Substitutions in a minibinder against Helicobacter pylori phosphopantetheine adenylyltransferase

The binder covered a patch near the C-terminal end of Helicobacter pylori phosphopantetheine adenylyltransferase, an enzyme of coenzyme A biosynthesis. The patch comprised a loop bearing leucine, glutamine and phenylalanine, and an adjoining helical surface where serines and histidines lay among aliphatic side chains.

Target sequence: MQKIGIYPGTFDPVTNGHIDIIHRSSELFEKLIVAVAHSSAKNPMFSLDERLKMIQLATKSFKNVECVAFEGLLANLAKEYHCKVLVRGLRVVSDFEYELQMGYANKSLNHELETLYFMPTLQNAFISSSIVRSIIAHKGDASHLVPKEIYPLISKA

Starting binder, 76 residues: KGDRELTDAEWLEILAVLEEIMNSLIKIQDIPHAKEMRPFLRFLRRYIPKGTPGRAKVDAMIQTLTDVIAEAARNQ

Structure prediction before any mutation:
């Protein structure tokens, strides 16, 4: 069993699709680090503190999951945690070429690094943060797309 | 072995979840995401046996998205 895996993302917000991947990937490691990106090129809907709080609440039941914020290169974060394995989701409609390119880029910066791709279950394959954000922005009900633990935090948007 | 094939009930459960998402997108008129959902449903359709309730349901969902997308194009 690998000691540590890292699952990076913006989690803006965390979705049932993310939890699906966290659940299944956490079984492969002694510890799974869910690494919340400090910033993105796009203006996030939720602040870093809000996103970190949401993912912490949503993963509270997982005994081997730790949530952290990070900034900078993912390959460097992996070195910091002595981690050789990244976890990524790969949706049925996701950009496979993009994920493959990112995997190659990370390996070029840290040649000991491997990326594991998890396909969410079919029920969760279409769920994305962008859909959740779109629904929230239009005052819709996104509760069926996100973990129940974060309902109070998204209902105010 | 049966783990490659989904039952009629399993297909209907999956499509019910997707239908709830579709209905949310339609309600807010999120046409870009509706356009993304249509090819996803067409992909799933290839694996749903003909003459089953799941095939009828996915076909109805694809038609609903097609109508909504066409309506939006006429109103822009």
């Amino acid at each position: 069993m690998q000691k540590i895996g890292i699952y990076p993302g913006t989690f803006d917000p965390v979705t049932n699709g993310h939890i699906d991947i966290i659940h299944r990937s956490s079984e492969l490691f002694e510890k799974l680090i869910v690494a919340v990106a400090h910033s993105s090129a796009k203006n996030p809907m939720f602040s870093l503190d809000e996103r970190l709080k949401m993912i912490q609440l949503a993963t509270k039941s997982f005994k081997n999951v730790e949530c952290v914020a990070f900034e900078g290169l993912l390959a460097n974060l992996a070195k910091e945690y002595h981690c050789k394995v990244l976890v990524r989701g790969l949706r049925v409609v996701s950009d496979f070429e993009y994920e493959l390119q990112m995997g190659y880029a990370n390996k070029s910066l840290n040649h000991e690094l491997e990326t594991l791709y998890f396909m969410p279950t079919l029920q969760n394959a279409f769920i994305s943060s962008s859909i959740v954000r779109s629904i929230i922005a239009h005052k819709g009900d996104a509760s069926h797309l996100v973990p129940k633990e974060i309902y109070p935090l998204i209902s105010k948007a | 072995k049966g783990d490659r094939e989904l039952t009629d009930a399993e297909w209907l459960e999956i499509l019910a979840v997707l239908e709830e998402i579709m209905n949310s997108l339609i309600k807010i008129q999120d046409i870009p995401h509706a356009k993304e959902m249509r090819p996803f449903l067409r992909f799933l359709r290839r694996y749903i046996p003909k003459g089953t309730p799941g095939r009828a349901k996915v076909d109805a969902m694809i038609q609903t998205l097609t109508d909504v997308i066409a309506e939006a194009a006429r109103n822009q």

The binder's first helix ran from target L122 and Q123 to target I135, H138 and H144. Its second helix returned past target S130, I131 and F126 to L122. Each mutant was made from the best design so far, the incumbent, and compared with it. All structures and effects came from a predictive model, and none was confirmed by experiment.

The predicted interface score for E to S at position 20, in the first helix, was about equal to that of the starting design. E20 had rested against target H144, and the smaller serine hydrogen-bonded to it instead. Binder S24 lost its own bond to that histidine, while binder L18 settled against target F126. These changes may have offset one another, and the start remained the incumbent.

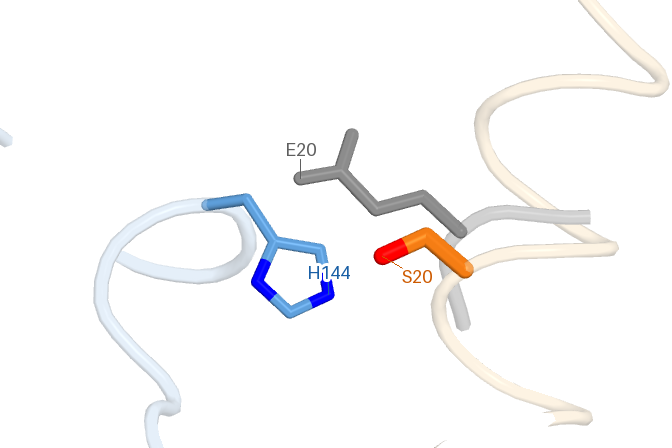
E to S at position 20 beside target H144, with the old side chain in gray, the new one in orange and the target residue in blue. The close-ups each come from a single predicted structure, whose polar contacts are dashed; the text follows the consensus of the predictions, so the two can differ.

With K to S at position 1 and S to T at position 24, the mutant was predicted to bind worse. Position 1, in the N-terminal loop, made no stable contact in either form. In the first helix, T24 leaned on target I135 and lacked the hydrogen bond from S24 to target H144. The added methyl may have turned the hydroxyl away, although the substitution was not tested alone.

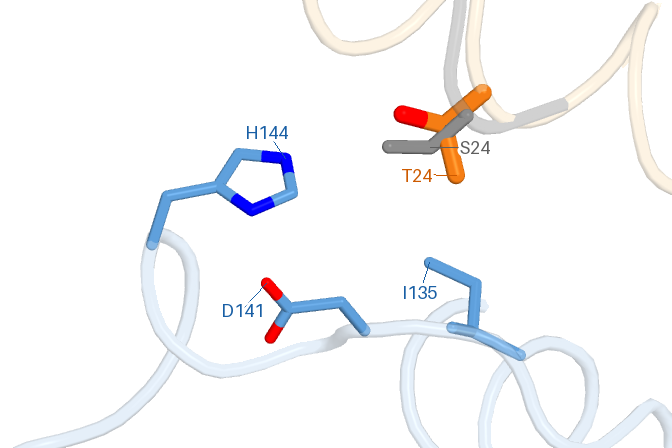
S to T at position 24, with target I135, D141 and H144.

In the mutant carrying D to I at position 3 and L to N at position 18, modelled recognition of the target was better. D3 had no lasting partner, whereas I3 reached from the loop to target L122, a natural pairing of aliphatic side chains. In the first helix, L18 had only grazed target F126, and N18 brushed target L122, Q123 and F126. The backbone of binder E20 also gained a hydrogen bond to target H144. The two contributions could not be separated, and both substitutions entered the new incumbent.

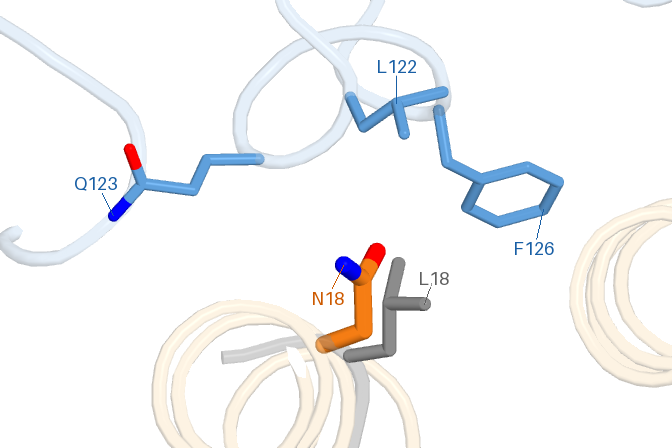
L to N at position 18, with target L122, Q123 and F126.

M to L at position 37, in the second helix, gave a computed interface that scored below the incumbent's. Both residues lay against target F126, but the hydrogen bonds from binder S24 and the E20 backbone to target H144 disappeared. A branched side chain may have fitted the ring differently from flexible methionine, shifting the neighboring helix.

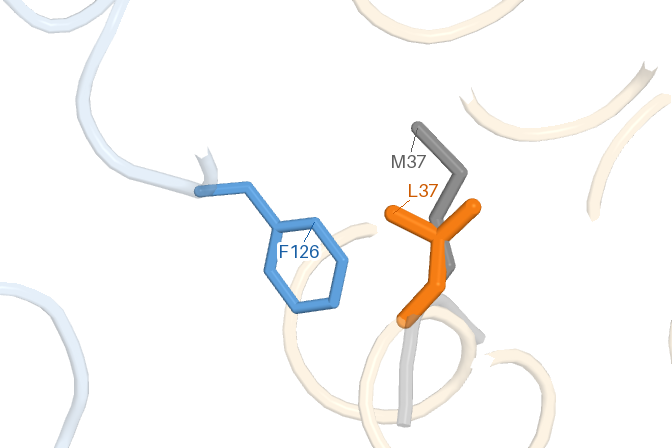
M to L at position 37, beside target F126.

For M to I at position 37, predicted binding was far worse. Isoleucine still met target F126, but binder I21 lost that ring, binder W11 left target L122, and the E20 backbone bond to target H144 broke. Since leucine had also fallen short, hydrophobicity alone seemed insufficient here, and branching closer to the backbone may have been harder to accommodate.

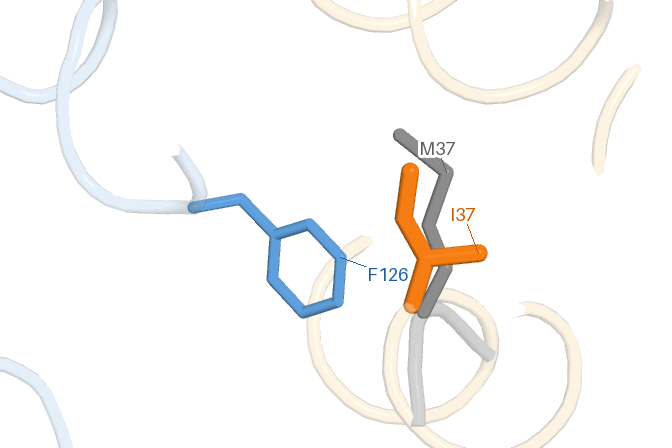
M to I at position 37, beside target F126.

When A to S at position 9 accompanied M to L at position 37, recognition was predicted to be poorer. Position 9, in the first helix, had no steady target partner before or after. L37 stayed against target F126, and the same bonds to target H144 vanished as with leucine alone. The loss therefore probably came from position 37, and M37 was retained.

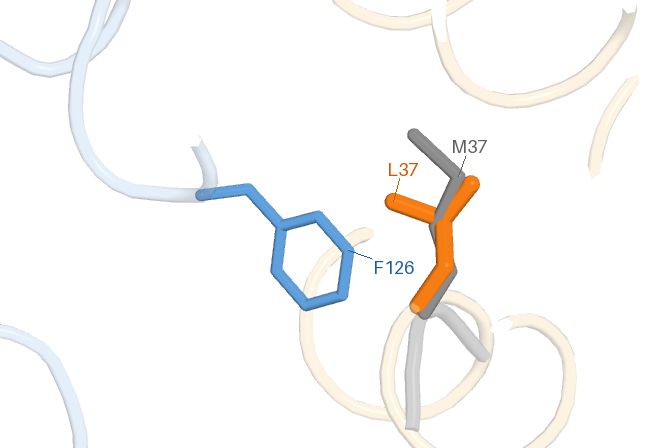
M to L at position 37 in the double mutant, with target F126.

The modelled interface for E to H at position 20 with E to I at position 36 ranked below the incumbent's. H20 remained against target H144 but lacked the backbone hydrogen bond, while I36, in the second helix, touched target F126 as glutamate had. Isoleucine suits an aromatic neighbor in principle, yet it gained no new partner. The contacts did not establish which substitution was responsible.

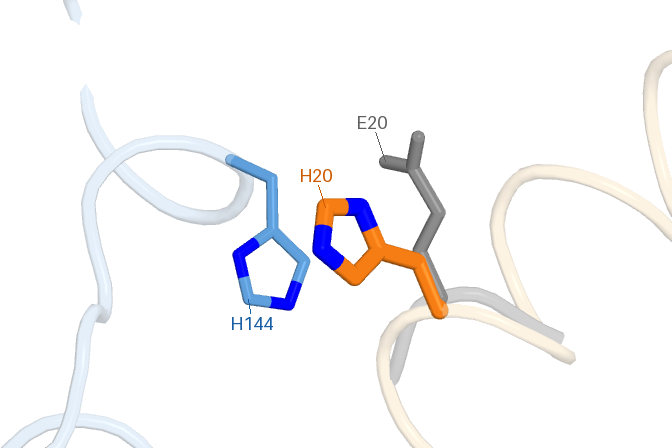
E to H at position 20, beside target H144.

The mutant with I to D at position 14, in the first helix, was expected to bind worse. I14 had spanned target L122 and Q123, whereas aspartate engaged only Q123, adding a hydrogen bond there. Binder L44 also came away from target L122, and the E20 backbone bond to target H144 was lost. The new polar contact apparently could not repay the loss of nonpolar cover on the target leucine.

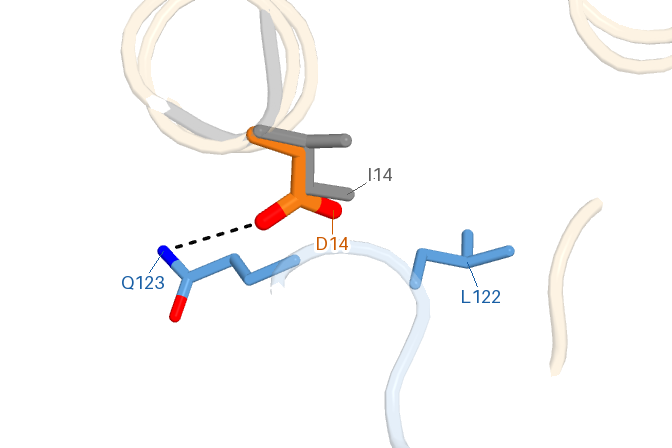
I to D at position 14, with target L122 and Q123.

After L to W at position 44, in the second helix, computed recognition was slightly poorer. W44 kept the contact with target L122, but binder W11 lost it. The bulky indole may have crowded the group of side chains around that leucine, and L44 stayed in place.

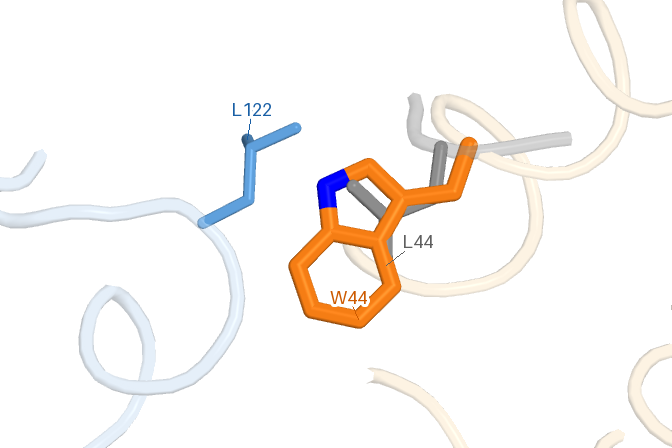
L to W at position 44, beside target L122.

The predicted score for I to R at position 14 with H to I at position 33 was far worse than the incumbent's. R14 still lay along target L122 and Q123. In the second helix, H33 had hydrogen-bonded to target S130 while touching S130 and I131; isoleucine, which has no polar group, met target F126 and I131 instead. The bonds to target H144 also went, as did the contact of binder E36 with target F126. Losing the histidine was a plausible cause, but the new charge at position 14 could have contributed.

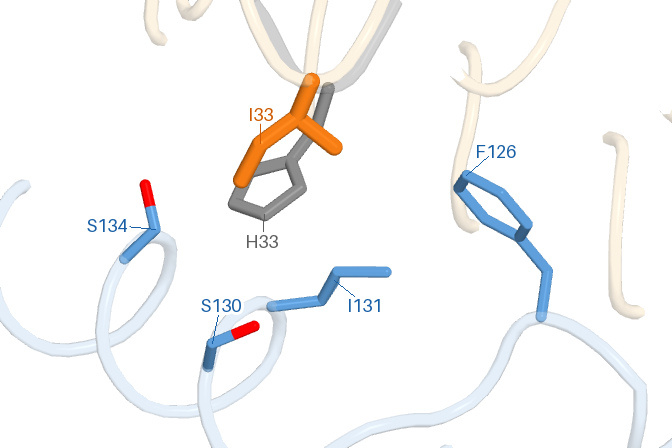
H to I at position 33, with target F126, S130, I131 and S134.

With E to Q at position 13 and E to L at position 36, the design was predicted to bind about as well as before. Position 13, in the first helix, only skimmed target Q123 in either form. L36 kept target F126 and also reached target V93, while binder W11 slipped off target L122. The added nonpolar contact came with no net gain, and neither substitution was kept.

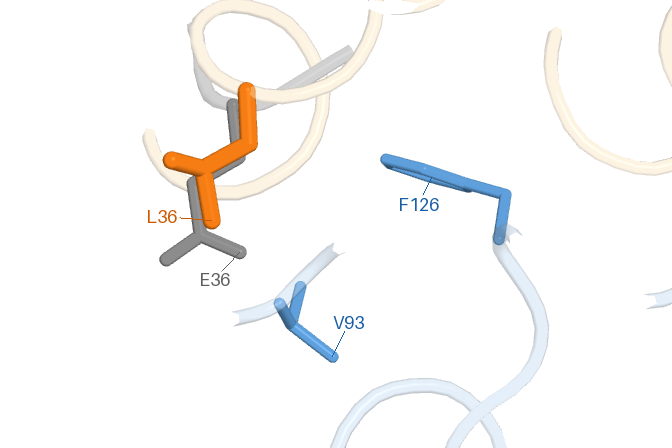
E to L at position 36, with target V93 and F126.

In the mutant combining I to V at position 14, H to L at position 33 and E to I at position 36, modelled recognition was far poorer. V14 and I36 kept their predecessors' partners. L33 touched target V93 and I131 but could not hydrogen-bond to target S130. Binder I28 left target I135, and an E20 side-chain bond replaced the earlier bonds to target H144. A large loss again accompanied a nonpolar residue at position 33, suggesting a role for the histidine without isolating it.

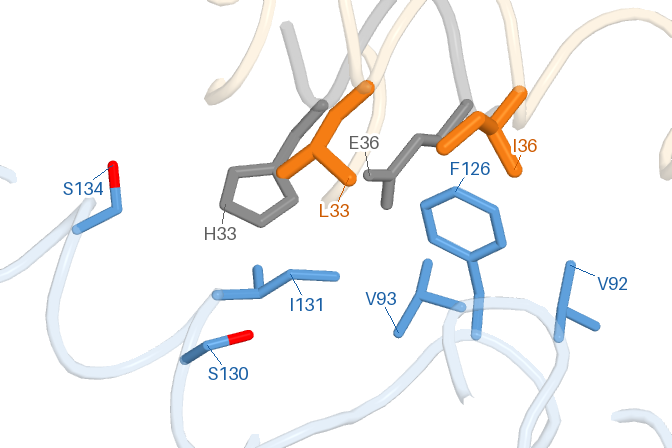
H to L at position 33 and E to I at position 36, with target V92, V93, F126, S130, I131 and S134.

I to L at position 3 left the computed interface roughly level with the incumbent's. Either isomer covered target L122, perhaps because a loop can adjust to side-chain shape. Binder E13 gained a hydrogen bond to target Q123 as the E20 backbone lost its bond to target H144. I3 was carried forward.

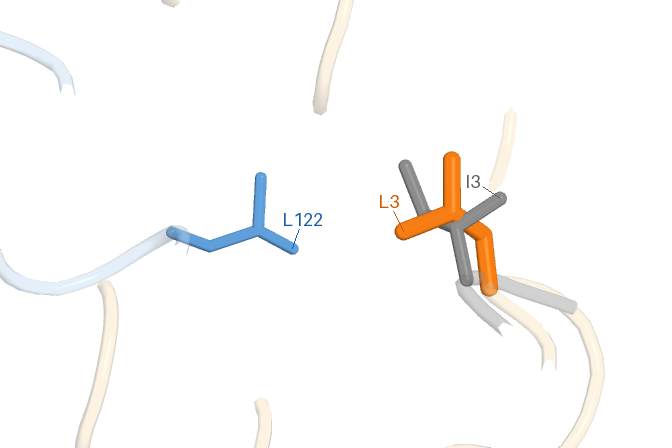
I to L at position 3, beside target L122.

For E to R at position 20, predicted binding was slightly better. Arginine preserved both the packing against target H144 and the backbone hydrogen bond, so the contacts did not explain the gain. Its greater length or opposite charge may have helped. This mutant became the incumbent.

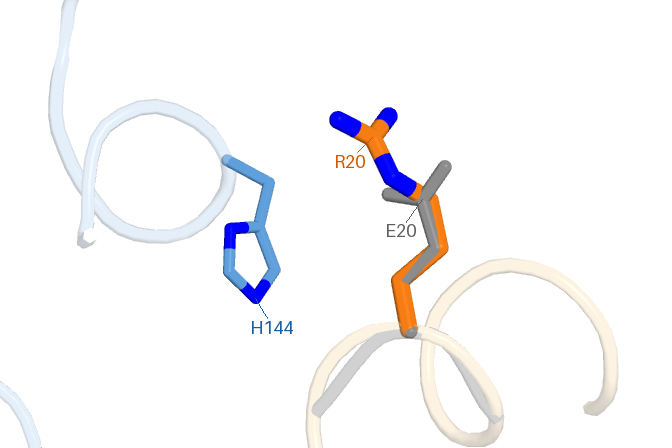
E to R at position 20, beside target H144.

With V to A at position 17, E to M at position 36 and R to M at position 46, recognition was predicted to be better. A17, in the first helix, still touched target Q123, and M36 still touched target F126. Position 46, in the second helix, had no stable target contact either way. Binder N18 gained a hydrogen bond to the backbone of target L122, while binder I21 left target F126. The smaller alanine may have let its neighbor approach the loop, but the gain belonged to all three substitutions, which passed together into the incumbent.

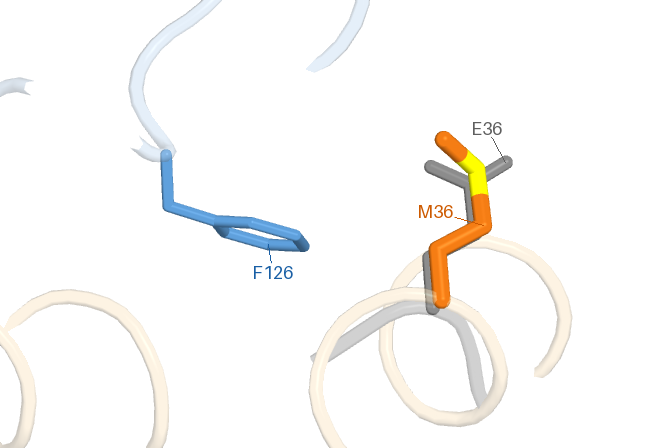
E to M at position 36, beside target F126.

The modelled interface for R to G at position 4, M to K at position 36 and M to R at position 46 scored about the same as the incumbent's. Neither loop position 4 nor position 46 held a target contact, and K36 stayed on target F126, presumably through its methylene chain. Binder S24 picked up target I135, while binder W11 and L44 left target L122 and R20 stopped packing against target H144. Neither methionine appeared essential, but the incumbent stood.

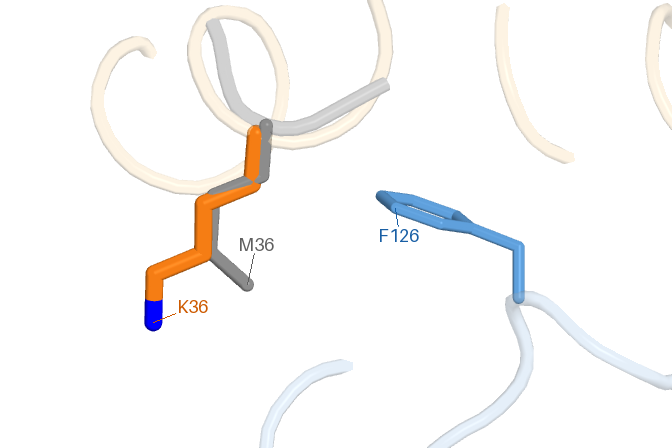
M to K at position 36, beside target F126.

For I to Y at position 14, R to Y at position 20 and H to T at position 33, binding was predicted to be far worse. The original residues had engaged target L122 and Q123, H144, and S130 and I131, respectively. The mutant could not be placed reliably on the target, so its contacts could not be read and no single substitution could be blamed.

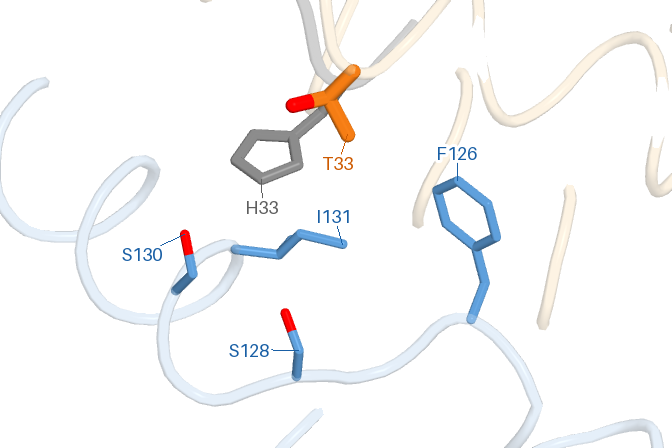
H to T at position 33, with target F126, S128, S130 and I131.

The best design overall carried D to I at position 3, V to A at position 17, L to N at position 18, E to R at position 20, E to M at position 36 and R to M at position 46. Its interface was predicted with confidence and ranked far above that of the start.

Final sequence: KGIRELTDAEWLEILAANERIMNSLIKIQDIPHAKMMRPFLRFLRMYIPKGTPGRAKVDAMIQTLTDVIAEAARNQ

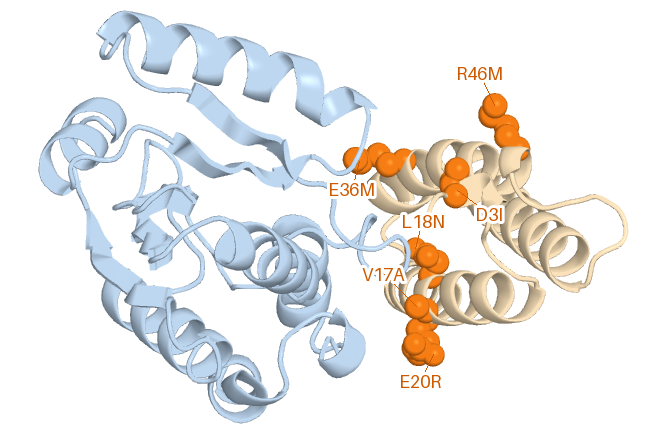
The whole final complex, with the target in pale blue, the binder in pale orange and the side chains that differ from the start as orange spheres.

The predictions favored nonpolar cover on the target loop. Binder I3, W11, I14 and L44 surrounded target L122, with leucine serving equally at position 3. Beside them, a small residue at position 17 touched target Q123 and an amide at position 18 bonded to the loop's backbone, although neither was tested alone. Binder M36, M37 and F40 lay against target F126. Position 37 preferred unbranched methionine, whereas position 36 accommodated both charged and nonpolar side chains.

On the target's helical surface, the favored design mixed hydrogen bonds with packing. Binder H33 bonded to target S130, binder D30 to target S134, and binder S24 and the R20 backbone to target H144. Binder I21, L25 and I28 supplied aliphatic contacts, though these, like W11, D30 and F40, were never varied. The predictions argued against branched residues at position 37, aspartate at position 14 and, mildly, tryptophan at position 44. On the less certain evidence of combined substitutions, they also favored keeping serine at position 24 and especially histidine at position 33, since every mutant that replaced it fared far worse.